The target is a nuclear transport factor 2 family protein from Pectinatus frisingensis.

Target sequence: MTVTNGILNFVNKREIQDLVSRYILALDEKCFNNKIFETIFAAQAGVKLPSIDSACGDIDTIMNLHRTLLSQFESTHHMSSDLLVVFITSKEAAVRCNLSVIHRYNKVGKEKNGEEFLIVRDVLEGKVRQIGNKWYFFDVCIKVIYRQ

Starting minibinder: SKNMTKAEKIKAQLEVILNVFQRMLASGLVDKKAGKKLEKEIKKAVKNGKSSWKTVKKLVDKFVKQFFAANPELPASNFPEQKESFLKYLDDL

Co-folded model of the target and the binder:
Amino acid sequence: MTVTNGILNFVNKREIQDLVSRYILALDEKCFNNKIFETIFAAQAGVKLPSIDSACGDIDTIMNLHRTLLSQFESTHHMSSDLLVVFITSKEAAVRCNLSVIHRYNKVGKEKNGEEFLIVRDVLEGKVRQIGNKWYFFDVCIKVIYRQ
Amino acid sequence: SKNMTKAEKIKAQLEVILNVFQRMLASGLVDKKAGKKLEKEIKKAVKNGKSSWKTVKKLVDKFVKQFFAANPELPASNFPEQKESFLKYLDDL
């Protein structure tokens, strides 16, 4: 571990930051397909999202949970900051970052909630694992800190 | 627990160097033009039956130099430590 900490950790952290970015971009672009989600999540993963039951399962399960959560929004804009990566092993890490998300409700969402926008401050807590040469989430928990 | 020849171990070490360096390139952690040139050199060394520990040391020196050059916020005084740390990692394969 300590022998390779500097350079490998730097490379690993950059790749994990890229993973977080690709995840939230996929949500904003509504890329709910297996080809994309297979690059983000391990074959089996656990996910706990705000206001929805948690799930543990395959890519289809994880993807459908996100699709259901986001089905009430016409658009979203996720911004991440303050990524902290704590390596548990050379191939597994805990990650944490702040999320700021602006959601615009679609017609169904506006009728249900009586608002045009939902603005949320979250913390993303995740666990990532290196499989082959790439990093994947195998656990994601998004906790609401503040909503407007 | 694996009985590798010296040549097989050298090839495995060079493949690790190639893997790490390709990830540096993909992540923008080294200069693209200079990095593509070094990637080609590493690929040649992987295929060369005459590659040795001297080859490994030379390539580690080169890629760590490129890494530090592209990341100037990192203290240059750490270059020898990071080079030796990576060589030890390879030696322990």
């Amino acid at each position: 571990m300590t022998v390779t900490n500097g350079i490998l950790n730097f490379v690993n952290k950059r790749e994990i930051q890229d993973l977080v970015s690709r995840y939230i971009l996929a949500l904003d672009e509504k890329c709910f397909n297996n080809k994309i989600f297979e690059t983000i999540f391990a074959a089996q993963a656990g996910v706990k999202l705000p206001s929805i039951d948690s799930a543990c399962g395959d890519i289809d399960t994880i993807m459908n949970l996100h699709r259901t959560l986001l089905s009430q929004f016409e658009s979203t804009h996720h911004m991440s900051s303050d990524l902290l990566v704590v390596f548990i092993t050379s191939k597994e890490a805990a990650v944490r970052c702040n999320l700021s998300v602006i959601h615009r409700y679609n017609k169904v969402g506006k009728e249900k909630n009586g608002e045009e926008f939902l603005i949320v401050r979250d913390v993303l807590e995740g666990k990532v694992r290196q499989i082959g040469n790439k990093w994947y989430f195998f656990d994601v928990c998004i906790k609401v800190i503040y909503r407007q | 627990s694996k009985n590798m020849t010296k040549a097989e171990k050298i090839k495995a070490q060079l493949e690790v160097i190639l893997n790490v360096f390709q990830r540096m390139l993909a992540s923008g952690l080294v200069d693209k033009k200079a990095g593509k040139k070094l990637e080609k050199e590493i690929k040649k060394a992987v295929k060369n039956g005459k590659s040795s520990w001297k080859t490994v040391k030379k390539l580690v020196d080169k890629f760590v130099k490129q890494f530090f050059a592209a990341n100037p916020e990192l203290p240059a005084s750490n270059f020898p430590e990071q080079k030796e740390s990576f060589l030890k990692y390879l030696d322990d394969l």

All structures and outcomes here are computational predictions, and none has been confirmed by experiment.

## Variant 1

What does R23Y/L74N/S85I do to the starting design? Binder R23, in helix 1, forms a salt bridge with target E15, hydrogen-bonds to N12 and touches V11. The binder's loop residue L74 meets target F10, and its S85, in helix 4, hydrogen-bonds to the target backbone at V3 and T4.

Result: The variant scores far below the start, with no reliable placement on the target. Any of the three changes could contribute.

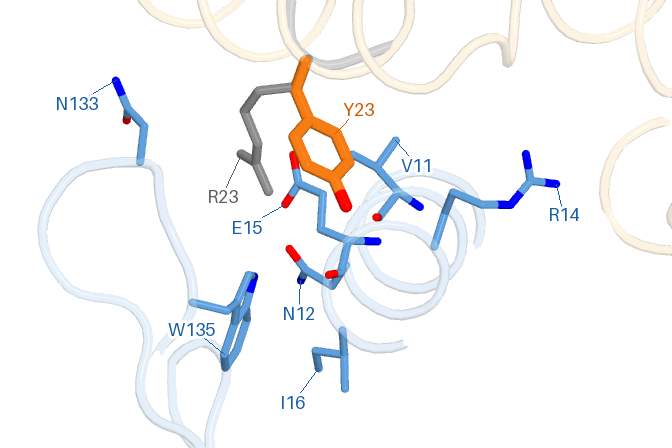
R23Y overlaid on the earlier pose near target V11, N12 and E15, with the old side chain gray, the new one orange and target residues blue. Only one of the repeated predictions is pictured each time, with dashes for its possible hydrogen bonds; the text follows the consensus of the predictions, so the two can differ.

## Variant 2

What about R23M alone, at the position that pairs with target N12 and E15?

Result: Predicted affinity decreases sharply, and the binding pose is uncertain. Methionine is long but uncharged, so arginine's polar tip is probably what matters.

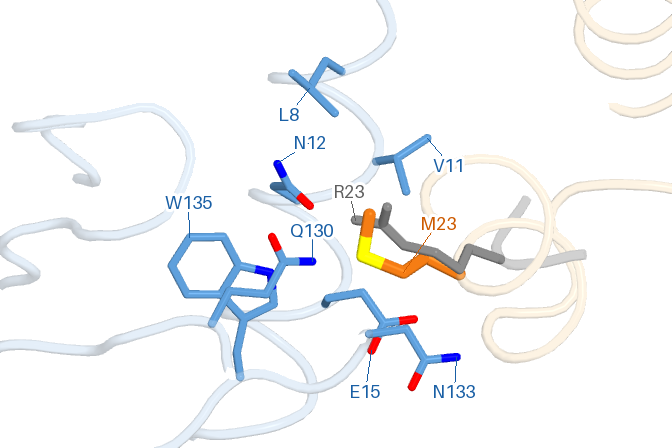
R23M near target V11, N12 and E15.

## Variant 3

How does F63Y fare in helix 3, where the phenylalanine has no consistent target contact?

Result: It scores below the start. The tyrosine only grazes target I7, and the contacts offer no clear explanation.

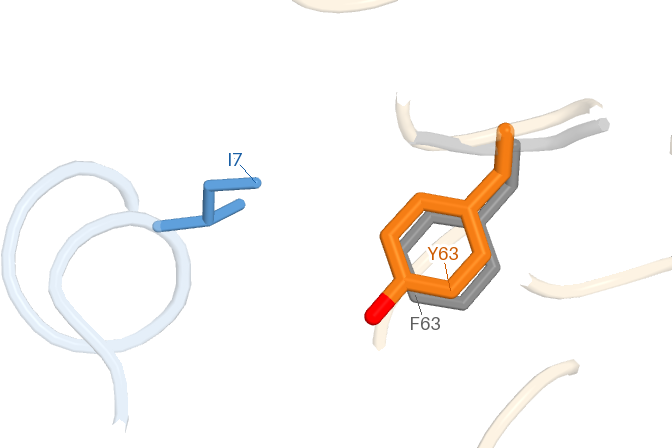
F63Y beside target I7.

## Variant 4

What happens with Q82Y? This helix 4 glutamine rests against target I7 and hydrogen-bonds to its backbone.

Result: Predicted affinity increases, and this becomes the working design. Y82 covers target G6 and I7, while binder F63 gains contact with I7 and binder M24 loses V11. Glycine has no side chain, which likely lets a flat ring lie close to the target helix.

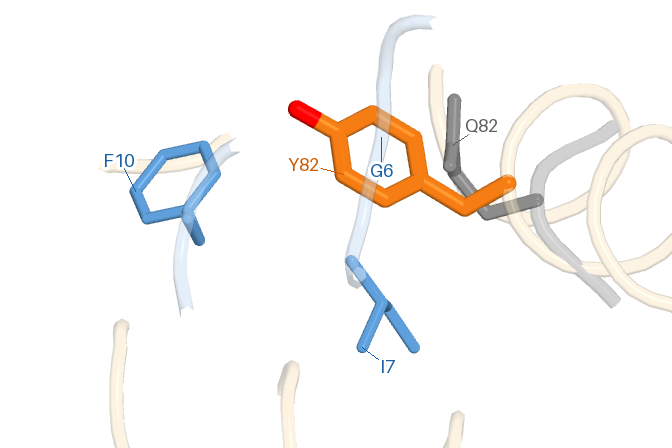
Q82Y with target G6, I7 and F10.

## Variant 5

Does A34K matter, at a helix 2 position without steady target contact?

Result: The score is essentially unchanged, and A34 stays. The lysine also makes no lasting contact.

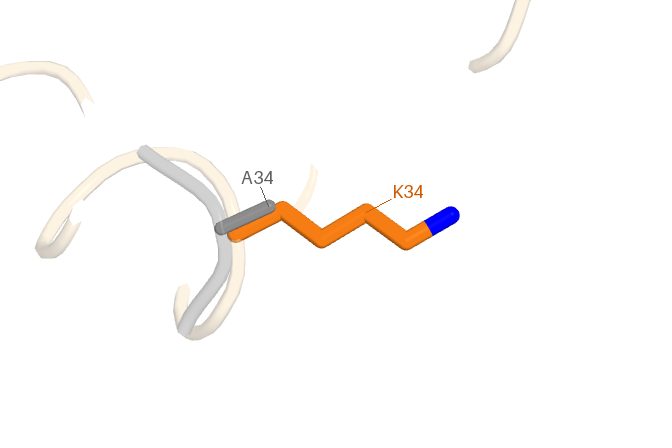
A34K, with no target residue close enough to show.

## Variant 6

What follows from V20L/L74F/Y82Q? Binder V20, in helix 1, touches target L8, while L74 meets F10 and Y82 covers G6 and I7.

Result: The variant is expected to be a weaker binder than the working design. L20 shifts to target V11, F74 shifts to G6, and Q82 hydrogen-bonds to N5 and the backbone of G6 and I7. Undoing Q82Y plausibly accounts for some of the loss.

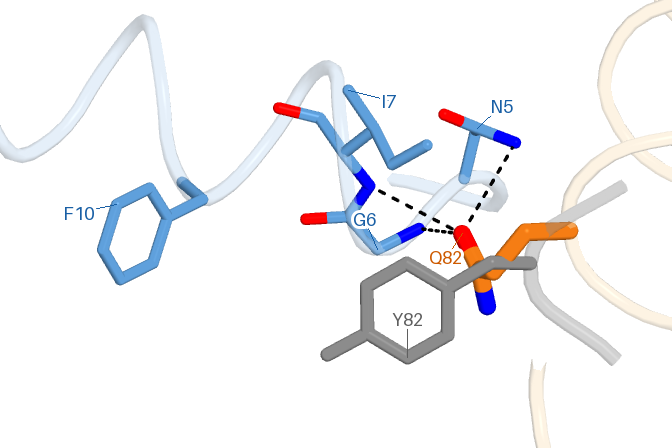
Y82Q with target N5, G6 and I7.

## Variant 7

How does I10T/S27Q/Y82H compare? Binder I10 has no steady target contact. Binder S27, also in helix 1, touches target R14 and makes a backbone hydrogen bond to it, and Y82 lies over G6 and I7.

Result: It scores below the working design. T10 stays out of contact, and Q27 hydrogen-bonds to target E15 and the V11 backbone. H82 touches only G6, so reduced coverage of I7 may contribute.

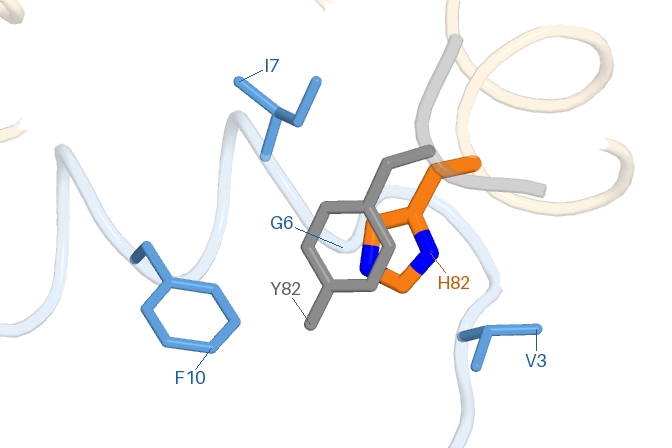
Y82H with target G6, I7 and F10.

## Variant 8

What does P72D do in a binder loop, where the proline makes no regular target contact?

Result: Predicted affinity is about the same, and P72 stays. The aspartate likewise remains off the interface.

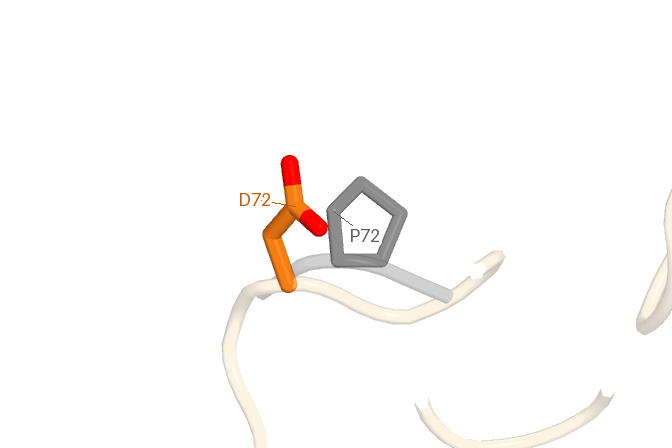
P72D, with no target residue within drawing range.

## Variant 9

What is the effect of F67L/Y82H/F86V? Binder F67, in helix 3, sits against target I7 and F10. In helix 4, Y82 covers G6 and I7, and F86 touches L8.

Result: Predicted affinity decreases steeply. L67 and H82 reach the same target residues as before, V86 meets I7, and binder S27 loses its hold on target R14. Shrinking three aromatic side chains together may loosen the fit.

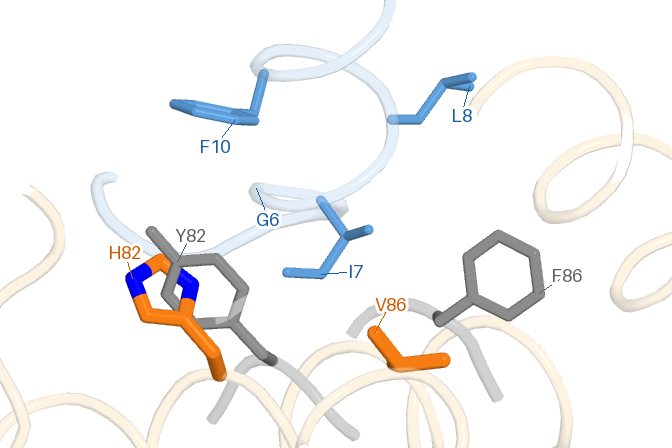
Y82H and F86V near target G6, I7 and L8.

## Variant 10

And F21L/F67L/P75D? Of these binder residues, only F67 steadily touches the target, at I7 and F10. F21 lies in helix 1 and P75 in a loop.

Result: This variant scores above the working design and replaces it. L67 keeps both contacts, while L21 and D75 make none. The binder's loop residues N71 and E73 now meet target F10, and its M24 moves from I7 to V11. Fuller enclosure of F10 may help, though no single substitution can be credited.

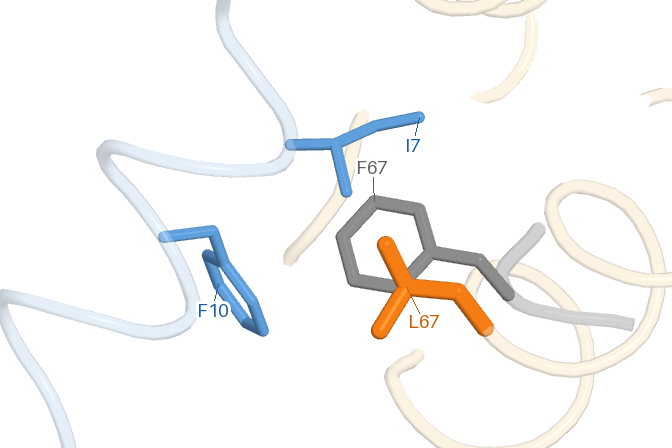
F67L with target I7 and F10.

## Variant 11

What comes of N19F/R23K/Y82E? Binder N19, in helix 1, hydrogen-bonds to target N133, R23 engages N12 and E15, and Y82 covers G6 and I7.

Result: A much weaker binder is expected. K23 keeps the salt bridge and the bond to target N12, but F19 touches N133 without hydrogen-bonding, and E82 loses G6. Placing a charge against nonpolar I7 may also be costly.

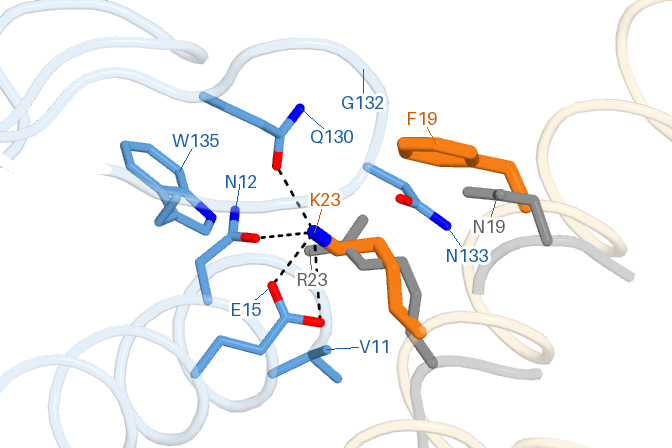
R23K and N19F near target N12, E15, Q130 and N133.

## Variant 12

How does M24A/S52T/V64A fare? Binder M24, in helix 1, contacts target V11, and binder V64, in helix 3, contacts I7. The loop residue S52 has no steady target partner.

Result: Predicted affinity increases, making this the working design. Both alanines only brush their former partners, T52 stays out of contact, and binder V20 gains target V11. Smaller side chains may let the helices settle better, but the three effects cannot be separated.

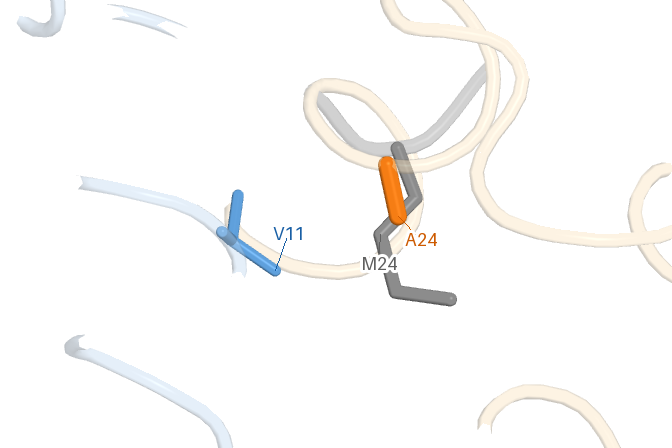
M24A beside target V11.

## Variant 13

What does L29R/L67W/L74M do? All three binder leucines touch target F10. L29, in a loop, also meets V11 and R14, and L67 meets I7.

Result: It scores far below the working design and finds no dependable pose. R29 could repel target R14, and tryptophan could crowd the space around F10.

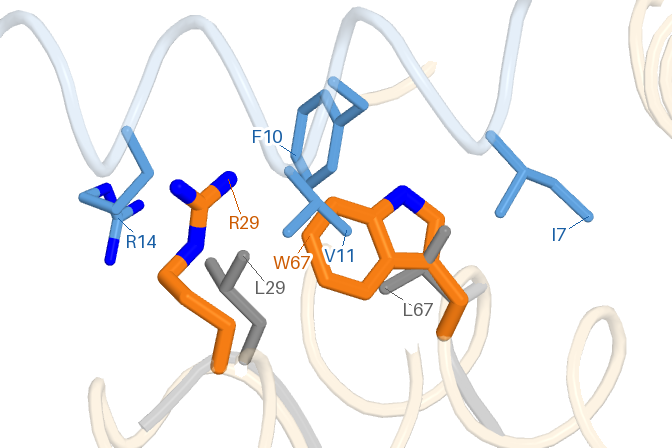
L29R and L67W overlaid on the earlier pose near target I7, F10 and R14.

## Variant 14

How about L29M/L74Y/Y89Q? Both binder leucines flank target F10, and binder Y89, in helix 4, rests on L8.

Result: Predicted affinity decreases greatly. M29 and Y74 keep the leucines' partners, but Q89 only skims target T4 and L8, and binder Y82 loses I7. Thinner coverage of I7 and L8 is a possible cause.

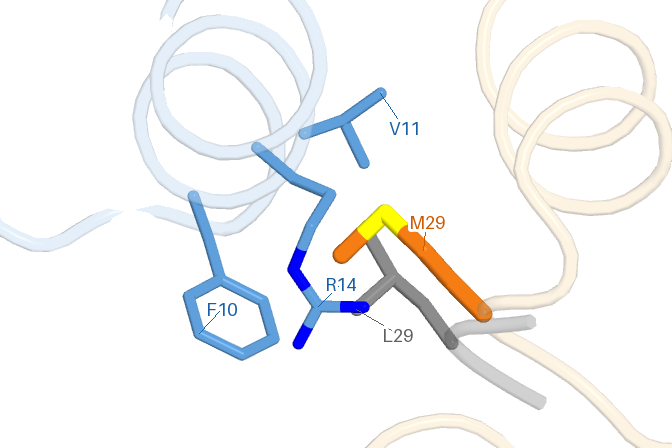
L29M with target F10, V11 and R14.

## Variant 15

What happens with S27Y/L29W/Y82M? Binder S27 makes a backbone hydrogen bond to target R14, L29 spans F10, V11 and R14, and Y82 covers G6 and I7.

Result: The variant is expected to be a far weaker binder. Y27 trades target R14 for E15 and D18, W29 leaves F10 and reaches E15, and M82 touches N5, G6 and I7. The two large rings may fit poorly around R14.

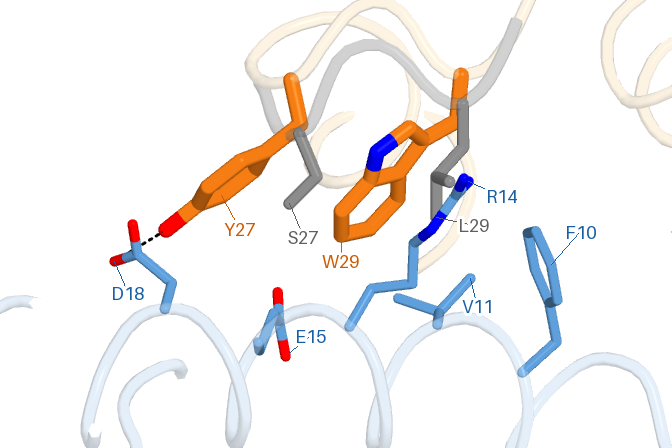
L29W and S27Y near target F10, R14, E15 and D18.

## Variant 16

What about V20T/Y82R/F86Y? Binder V20 touches target V11, Y82 covers G6 and I7, and F86 now meets I7.

Result: It scores far below the working design. The binder shifts, with T20 touching target L8 and V11, and neither R82 nor Y86 holding a contact. Added polarity probably suits this hydrophobic patch poorly.

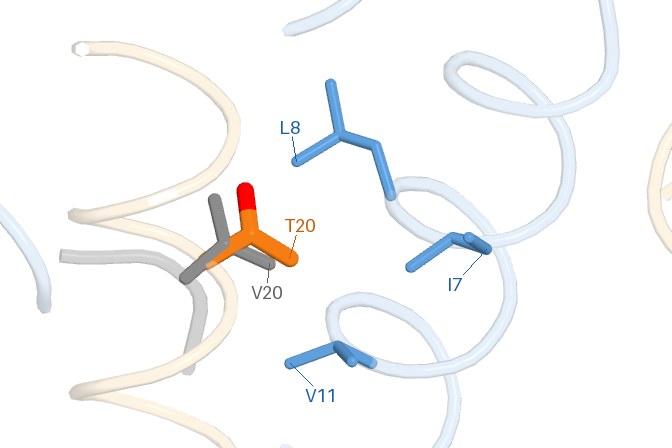
V20T near target I7, L8 and V11.

## Variant 17

How does L29R/L74N/Y82A compare? The two binder leucines border target F10, and Y82 lies over G6 and I7.

Result: Predicted affinity decreases drastically, and no pose can be trusted. The combination likely strips nonpolar contact from both F10 and I7.

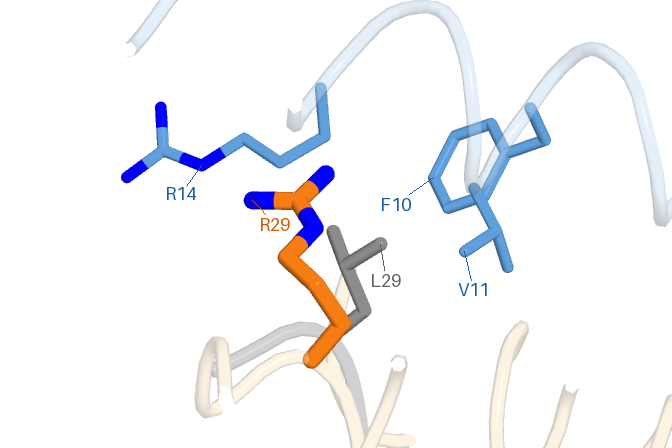
L29R near target F10, V11 and R14.

## What the target favors

The best design is variant 12, which carries F21L/M24A/S52T/V64A/F67L/P75D/Q82Y. It scores far above the start, and its interface is predicted with confidence.

Final sequence: SKNMTKAEKIKAQLEVILNVLQRALASGLVDKKAGKKLEKEIKKAVKNGKSTWKTVKKLVDKFAKQLFAANPELDASNFPEYKESFLKYLDDL

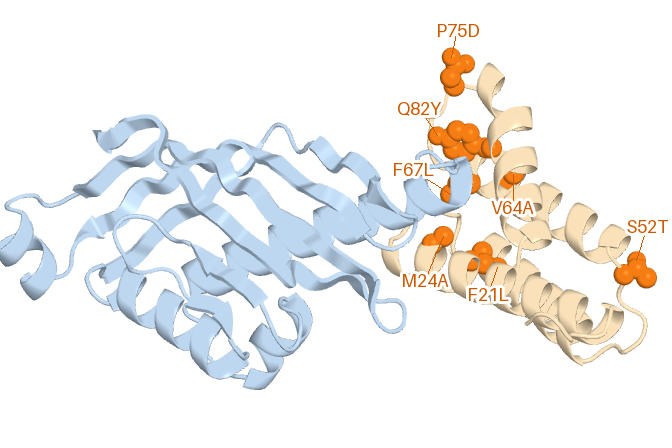
The final complex, with the target pale blue, the binder pale orange and side chains that differ from the start as orange spheres.

The predictions favor a mostly hydrophobic grip on the target helix running from G6 to E15. Tyrosine at binder position 82, over target G6 and I7, is the one gain traced to a single substitution. Binder F63, L67 and F86 also surround target I7, while Y89 covers L8 and V20 meets V11. The binder's leucines at 29, 67 and 74 enclose target F10, joined by N71 and E73. Alanine suffices at 24 and 64.

On the polar side, the predictions favor arginine at binder position 23, paired with target E15 and N12. The design also retains hydrogen bonds from its N19 to target N133 and from its S27 backbone to target R14.

The clearest changes to avoid are methionine at 23 and tyrosine at 63. Charged residues at 29 or 82, large rings at 27 or 29, asparagine at 74 and smaller side chains at 86 or 89 also look unfavorable, though these were only tried in combinations.